Side-chain substitutions in a minibinder against a DUF393 protein

The target is a DUF393 domain-containing protein from a Pseudobdellovibrionaceae bacterium, possibly just one domain of it.

Target sequence: MSQLTVYYDELCVLCSAEIHHYQKQKGSDQIKFIDITSDAFDAAKEGIDPYQAHKIMHAKNNEGHILTKIDSFIAIWSVLPKYHWLYNLSQIRFIRFLMDIFYVIFAAARPYFPRKNKVTCQDSPFCEIQTPRKK

Starting binder, 76 residues: DEELRMLKEIKIILKKFFNTAIEMLKDIIEDIENEGDPDYEELIEALKEALEYTKIAKKITISIVKKLIKIAEKNN

The target's site is mostly helical. It runs from an aromatic patch at Y83 and W85, past the polar H20, H21 and K24, to the nonpolar V13, L14 and A17 and a loop bearing P114 and K116. Binder helix 1 lies along this surface, while helix 2 meets the end near the loop.

All structures, contacts and effects on binding here are computed predictions, with no experimental measurement behind them. Each trial makes substitutions in the current lead, the best binder so far, and is compared with it.

1. What follows from E35->D in helix 1? Result: The design ranks about the same, and the starting binder remains the current lead. Glutamate forms a salt bridge with target K116, whereas aspartate, one carbon shorter, hardly reaches that lysine. The bridge therefore seems to contribute little in this setting.

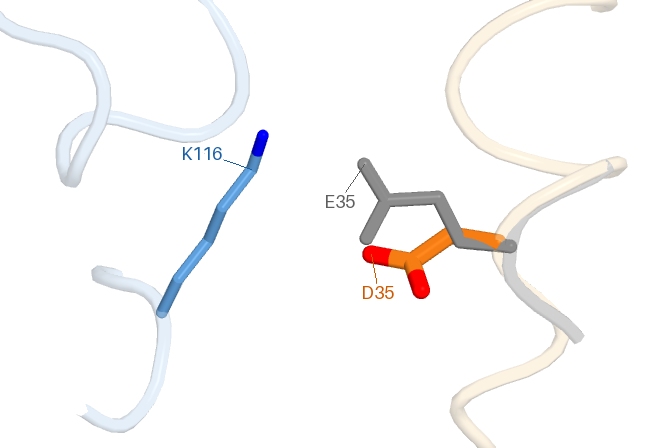
E35->D beside target K116, with the old side chain in gray, the new one in orange and the target in blue. These views use one predicted model apiece and draw its polar contacts as dashes; the text follows the consensus of the predictions, so the two can differ.

2. How does I28->M in helix 1 fare? Result: It ranks better and becomes the current lead. Isoleucine rests against target A17 and E18, and methionine keeps both while reaching target L14. Binder M24 also gains contact with target E18, though binder D31 loses target A17. The longer, more flexible chain probably fills nonpolar space that branched isoleucine cannot reach.

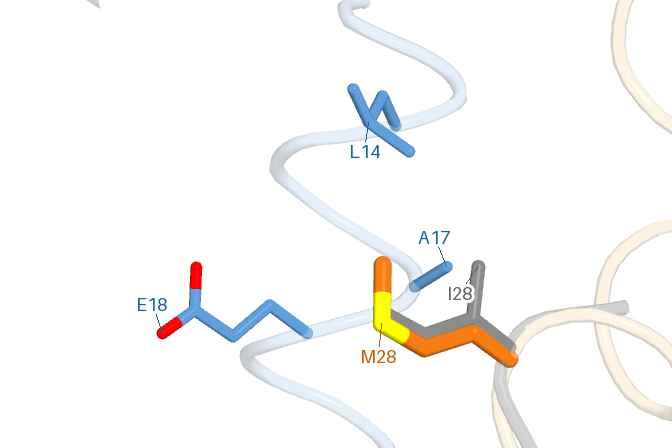
I28->M with target L14, A17 and E18.

3. What happens with T20->L in helix 1 plus D39->E and Y40->F in helix 2? Result: The combination ranks better, and all three are carried forward. Leucine keeps threonine's contacts with target Y83 and W85 and adds K82. Phenylalanine, like tyrosine, lies against target V13 and P114, but also meets R115 and K116. Binder position 39 makes no lasting contact either way. Removing hydroxyl groups may improve nonpolar packing at both ends of the site, but no single substitution can be credited.

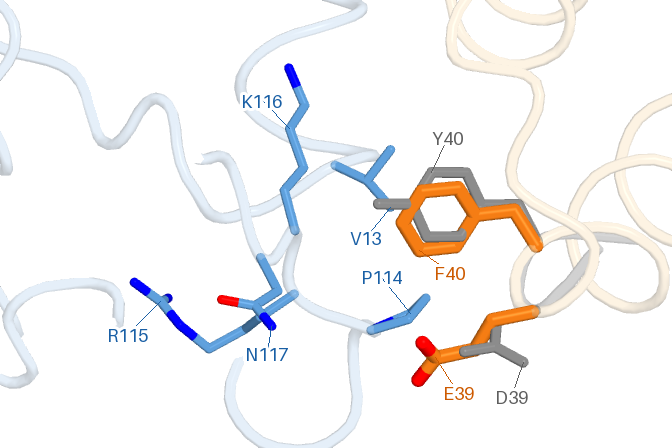
Y40->F and D39->E with target V13, P114, R115, K116 and N117.

4. What is the effect of D31->Y in helix 1 with L43->D and A46->R in helix 2? Result: This variant ranks worse and is set aside. Binder D31 touches target A17 and hydrogen-bonds to H20. Tyrosine trades that bond for bonds to target E10 and K116, and lies along S16, A17 and H20. Binder position 46 stays clear of the target, while D43 puts a charge where leucine met target P114. That charge may outweigh the new contacts, though this trial cannot separate the effects.

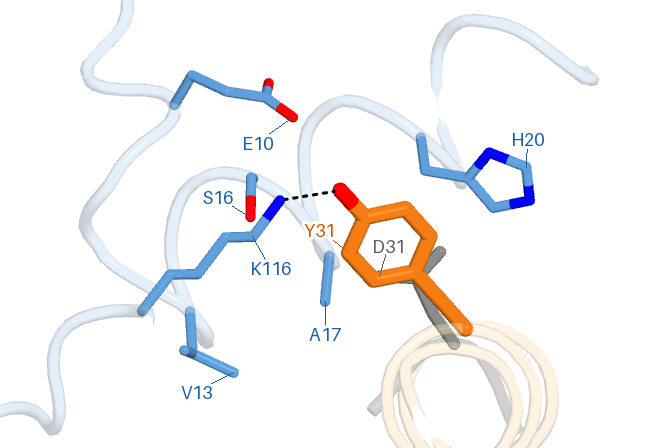
D31->Y with target E10, V13, S16, A17, H20 and K116.

5. Where do L20->E, D31->N and E35->S in helix 1, with F40->M in helix 2, leave the design? Result: It ranks far worse, and the current lead stays. The variant cannot be placed reliably on the target, so its contacts are unknown. Plausible costs include a charge replacing the leucine beside target Y83 and W85, and the loss of the ring that lay against target V13 and the loop.

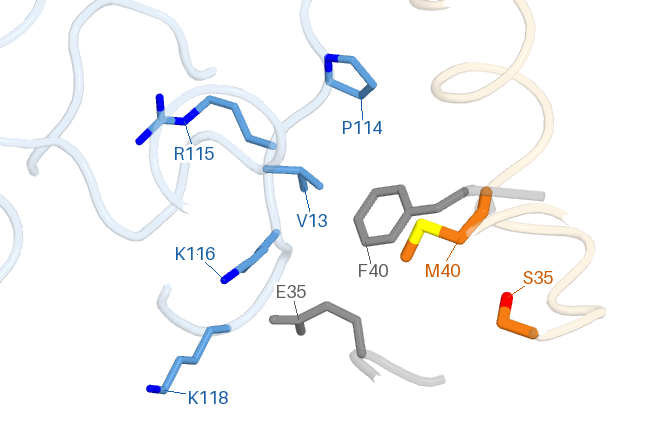
F40->M and E35->S with target V13, P114, R115, K116 and K118.

6. What does L43->D in helix 2 do alone? Result: The design ranks far worse, so leucine is kept. Either side chain touches target P114, and the only contact lost is between binder D31 and target A17. The likely cause is chemical: a carboxylate against a proline ring gives up water without gaining a polar partner. This makes L43->D the main suspect in trial 4.

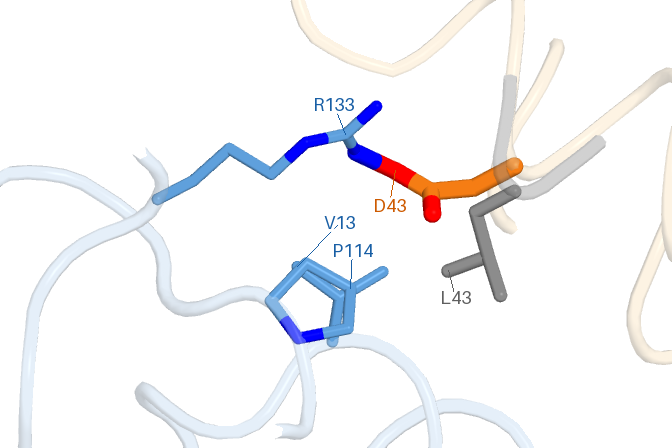
L43->D with target V13, P114 and R133.

7. How does K16->R in helix 1 compare? Result: The ranking is essentially unchanged, and lysine stays. Both residues lie against target W85. Each offers a long chain with a positive tip, so they appear to suit the tryptophan ring about equally.

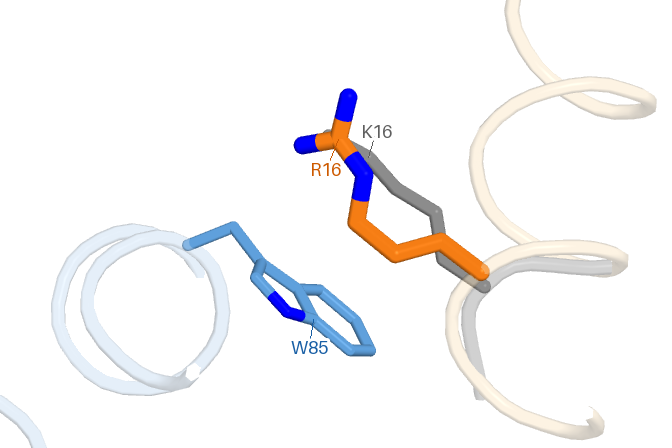
K16->R with target W85.

8. What comes of K15->R in helix 1? Result: It ranks about level with the current lead and is not adopted. Neither residue has a lasting contact with the target. Little effect is expected from a substitution that preserves charge away from the interface.

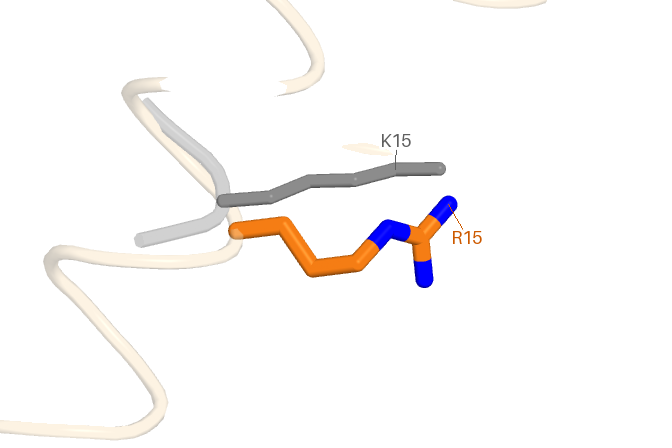
K15->R, with no target residue close enough to be drawn.

9. How does the design respond to D27->G in helix 1? Result: It ranks worse, and aspartate is retained. Binder D27 rests against target H21 and hydrogen-bonds to it, while glycine only grazes that histidine. Binder M24 also loses target E18. The missing bond may explain the drop, as may glycine's tendency to loosen a helix.

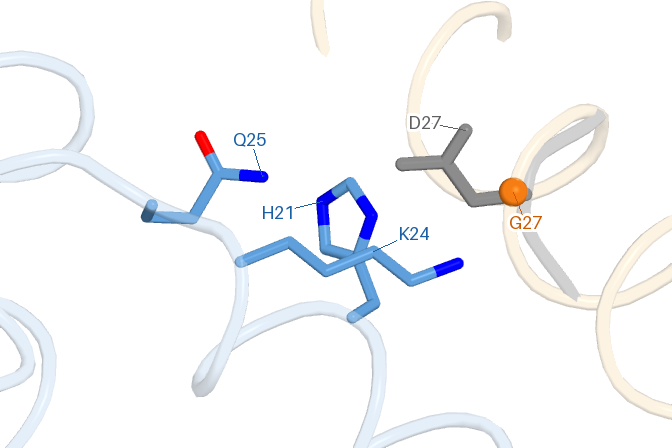
D27->G with target H21, K24 and Q25.

10. What follows from F17->I in helix 1? Result: Isoleucine ranks worse, so phenylalanine stays. Both contact target W85, and the contacts alone do not explain the difference. A broad aromatic ring may fit tryptophan more closely than a smaller, branched chain does.

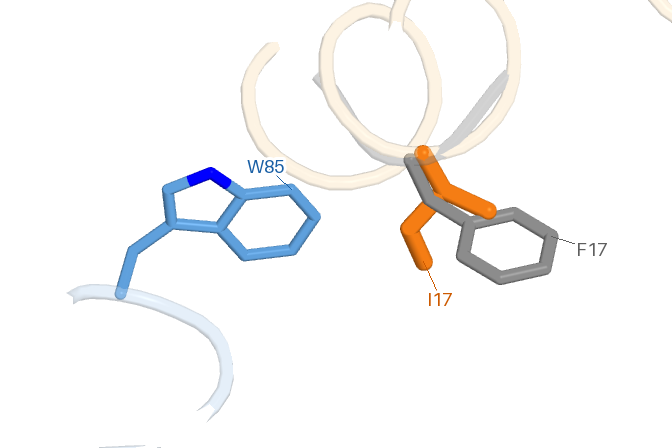
F17->I with target W85.

11. What happens with I13->D in helix 1? Result: The variant ranks worse and is dropped. Isoleucine brushes target W85 and L89, and aspartate brushes only W85. Binder I32 and L43 gain contact with target L14, without making up the difference. A charge may be unwelcome at this nonpolar rim, or aspartate may weaken the binder's own helix.

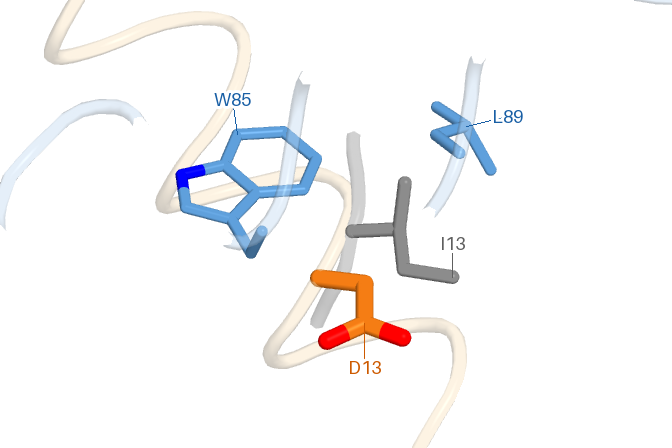
I13->D with target W85 and L89.

12. How do D1->S at the N-terminus, D31->Y and N34->E in helix 1, and A46->R in helix 2 fare together? Result: They rank better, and all four enter the current lead. Tyrosine gives up aspartate's hydrogen bond to target H20 but still touches A17 and H20. It also lies against target S16 and K116 and hydrogen-bonds to both, as well as to E10. Binder D27 gains a salt bridge with target K24, and binder L43 reaches target L14. Binder positions 1, 34 and 46 make no lasting contact, so the large ring and its hydroxyl are the likeliest source of the gain, although Y31 is not tested alone.

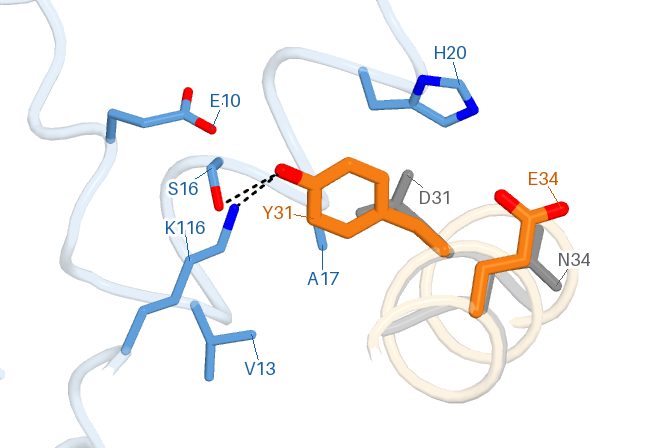
D31->Y and N34->E with target E10, V13, S16, A17, H20 and K116.

13. What is the effect of F17->Y, L20->F and E23->A in helix 1 with E39->L in helix 2? Result: The set ranks worse and is not kept. Binder Y17 still meets target W85, but F20 keeps target Y83 while exchanging K82 and W85 for L86. Alanine removes the salt bridge to target K82, and binder L39 loses the hydrogen bond to target N117. The lost polar links, the shifted packing or both could be responsible.

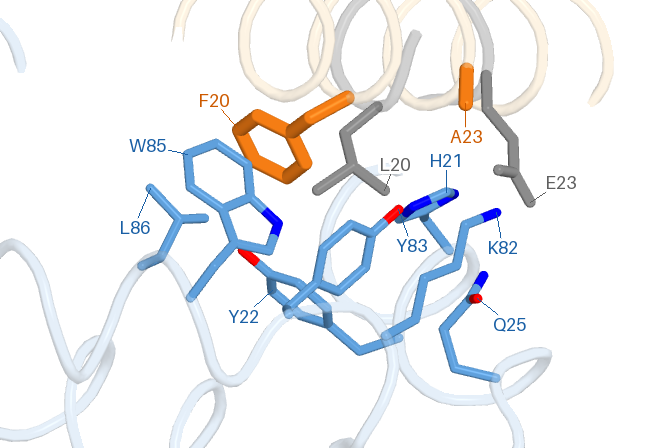
L20->F and E23->A with target H21, Y22, Q25, K82, Y83, W85 and L86.

14. What comes of E23->H, M24->Y and E30->R in helix 1 with F40->I in helix 2? Result: The design ranks far worse and is discarded, with no dependable bound arrangement predicted. In the current lead, binder E23 pairs with target K82, binder M24 nestles among target E18, H21 and Y22, and binder F40 covers the target loop. Tyrosine may crowd methionine's space, and arginine may repel the nearby target K24, but neither idea can be checked against new contacts.

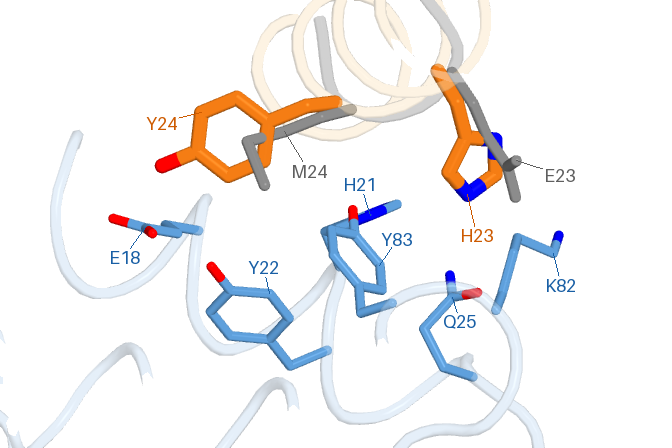
M24->Y and E23->H, overlaid on the current lead's pose, with target E18, H21, Y22, Q25, K82 and Y83.

15. How do L20->V, D27->E and Y31->Q in helix 1, with L47->Y in helix 2, compare? Result: They rank far worse, leaving the current lead in place. The variant's position on the target is too uncertain to assign contacts. Valine may fall short of target Y83 and W85, glutamate may overshoot target H21, and glutamine lacks the ring that lay along target S16 to H20. Tyrosine could also be too bulky where binder L47 meets target L14.

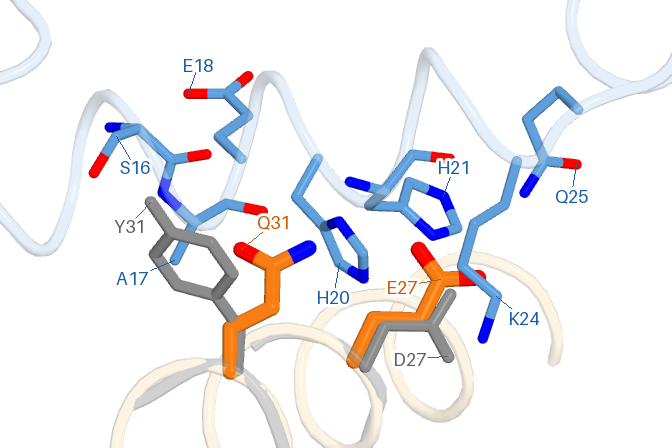
Y31->Q and D27->E, overlaid on the current lead's pose, with target S16, A17, E18, H20, H21, K24 and Q25.

16. What happens with M28->I and Y31->D in helix 1 plus F40->Y and R46->A in helix 2? Result: This return to starting residues ranks far worse and is not adopted. Binder position 28 loses target L14. Binder position 31 regains its bond to target H20 but loses E10, S16 and K116, and binder position 40 loses target R115 and K116. Position 46 of the binder remains out of contact. The drop suggests that binder M28, Y31 and F40 matter as a group, without showing each one's share.

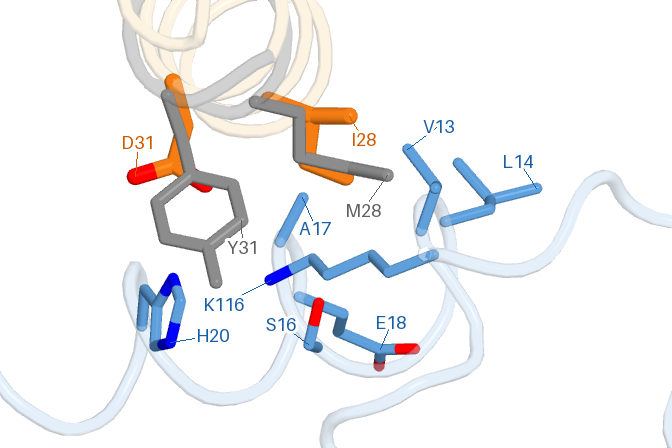
Y31->D and M28->I with target V13, L14, S16, A17, E18, H20 and K116.

17. Where do L20->F and E35->D in helix 1, with F40->M in helix 2, leave the design? Result: It ranks worse, and none is carried forward. Binder F20 again trades target K82 and W85 for L86, and binder I13 and F17 lose that tryptophan too. Aspartate no longer holds target K116, while methionine keeps target V13 and P114 but misses R115 and K116. Since E35->D was neutral in the starting binder, the other two substitutions seem the likelier causes.

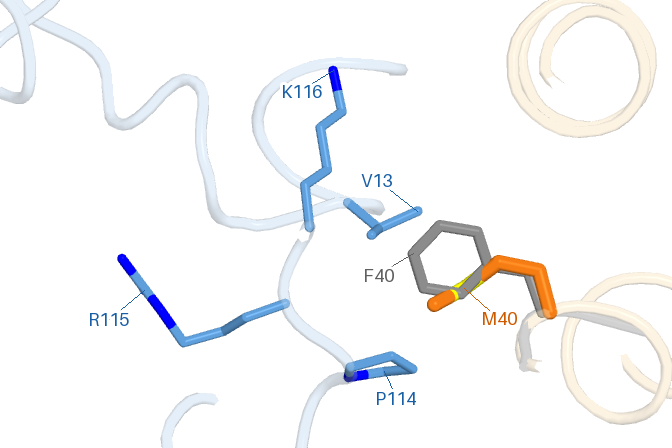
F40->M with target V13, P114, R115 and K116.

18. What follows from L20->S and I32->L in helix 1, D37->N in the connecting loop and L47->E in helix 2? Result: The variant ranks far worse and is rejected. No trustworthy complex is predicted, so only the old contacts offer clues. Binder I32 lay against target V13 and A17, and binder D37 only skimmed target N117. The larger chemical changes are probably the costly ones, as serine removes nonpolar bulk beside target Y83 and W85 and glutamate brings a charge toward target L14.

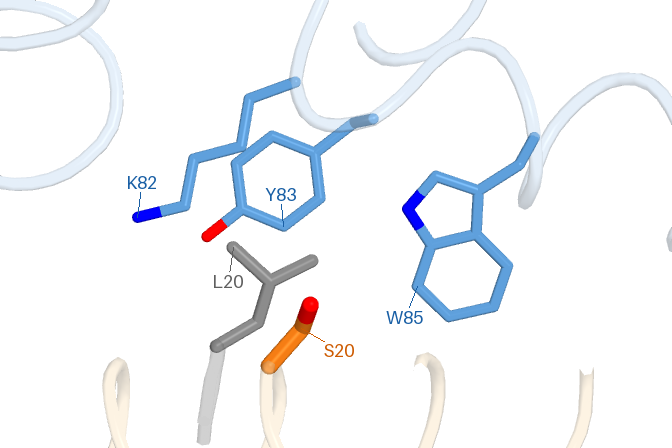
L20->S with target K82, Y83 and W85.

The best design overall comes from trial 12. It carries D1->S, T20->L, I28->M, D31->Y, N34->E, D39->E, Y40->F and A46->R, ranks far better than the starting binder, and has a confidently predicted interface.

Final binder sequence: SEELRMLKEIKIILKKFFNLAIEMLKDMIEYIEEEGDPEFEELIERLKEALEYTKIAKKITISIVKKLIKIAEKNN

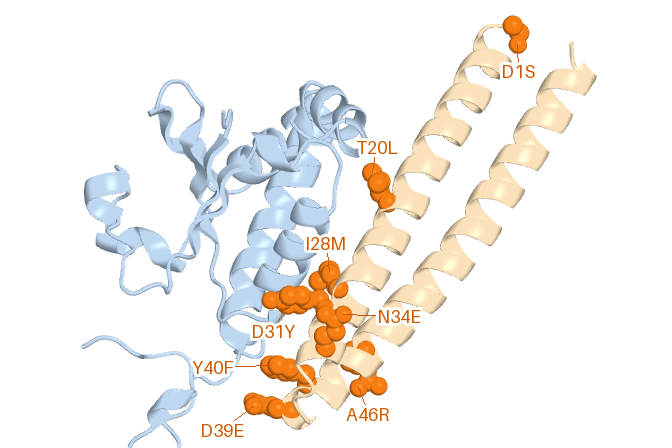
The final complex, with the target in pale blue, the binder in pale orange and side chains that differ from the start as orange spheres.

Against this target, the predictions favor nonpolar packing at both ends of the site with polar partners between them. Around target Y83 and W85, they favor binder I13, an aromatic F17 and a medium-sized L20, with lysine or arginine at position 16. Around target V13, L14, A17 and the loop, they favor a flexible methionine at binder position 28, phenylalanine at 40 and aliphatic chains at 32, 43 and 47.

In the middle, the favored design fits binder M24 against target H21 and Y22, pairs binder E23 and D27 with target K82 and K24, and uses binder Y31 to link target E10, S16 and K116. Single substitutions support the preferences at binder positions 13, 17, 27, 28 and 43, while the others rest on contacts and combined changes.

The predictions disfavor aspartate at binder position 13 and especially 43, glycine at 27, isoleucine at 17 and, less certainly, phenylalanine at 20. They favor side chains whose chemistry suits the surface they touch, since a residue can keep the same contact and still rank far worse.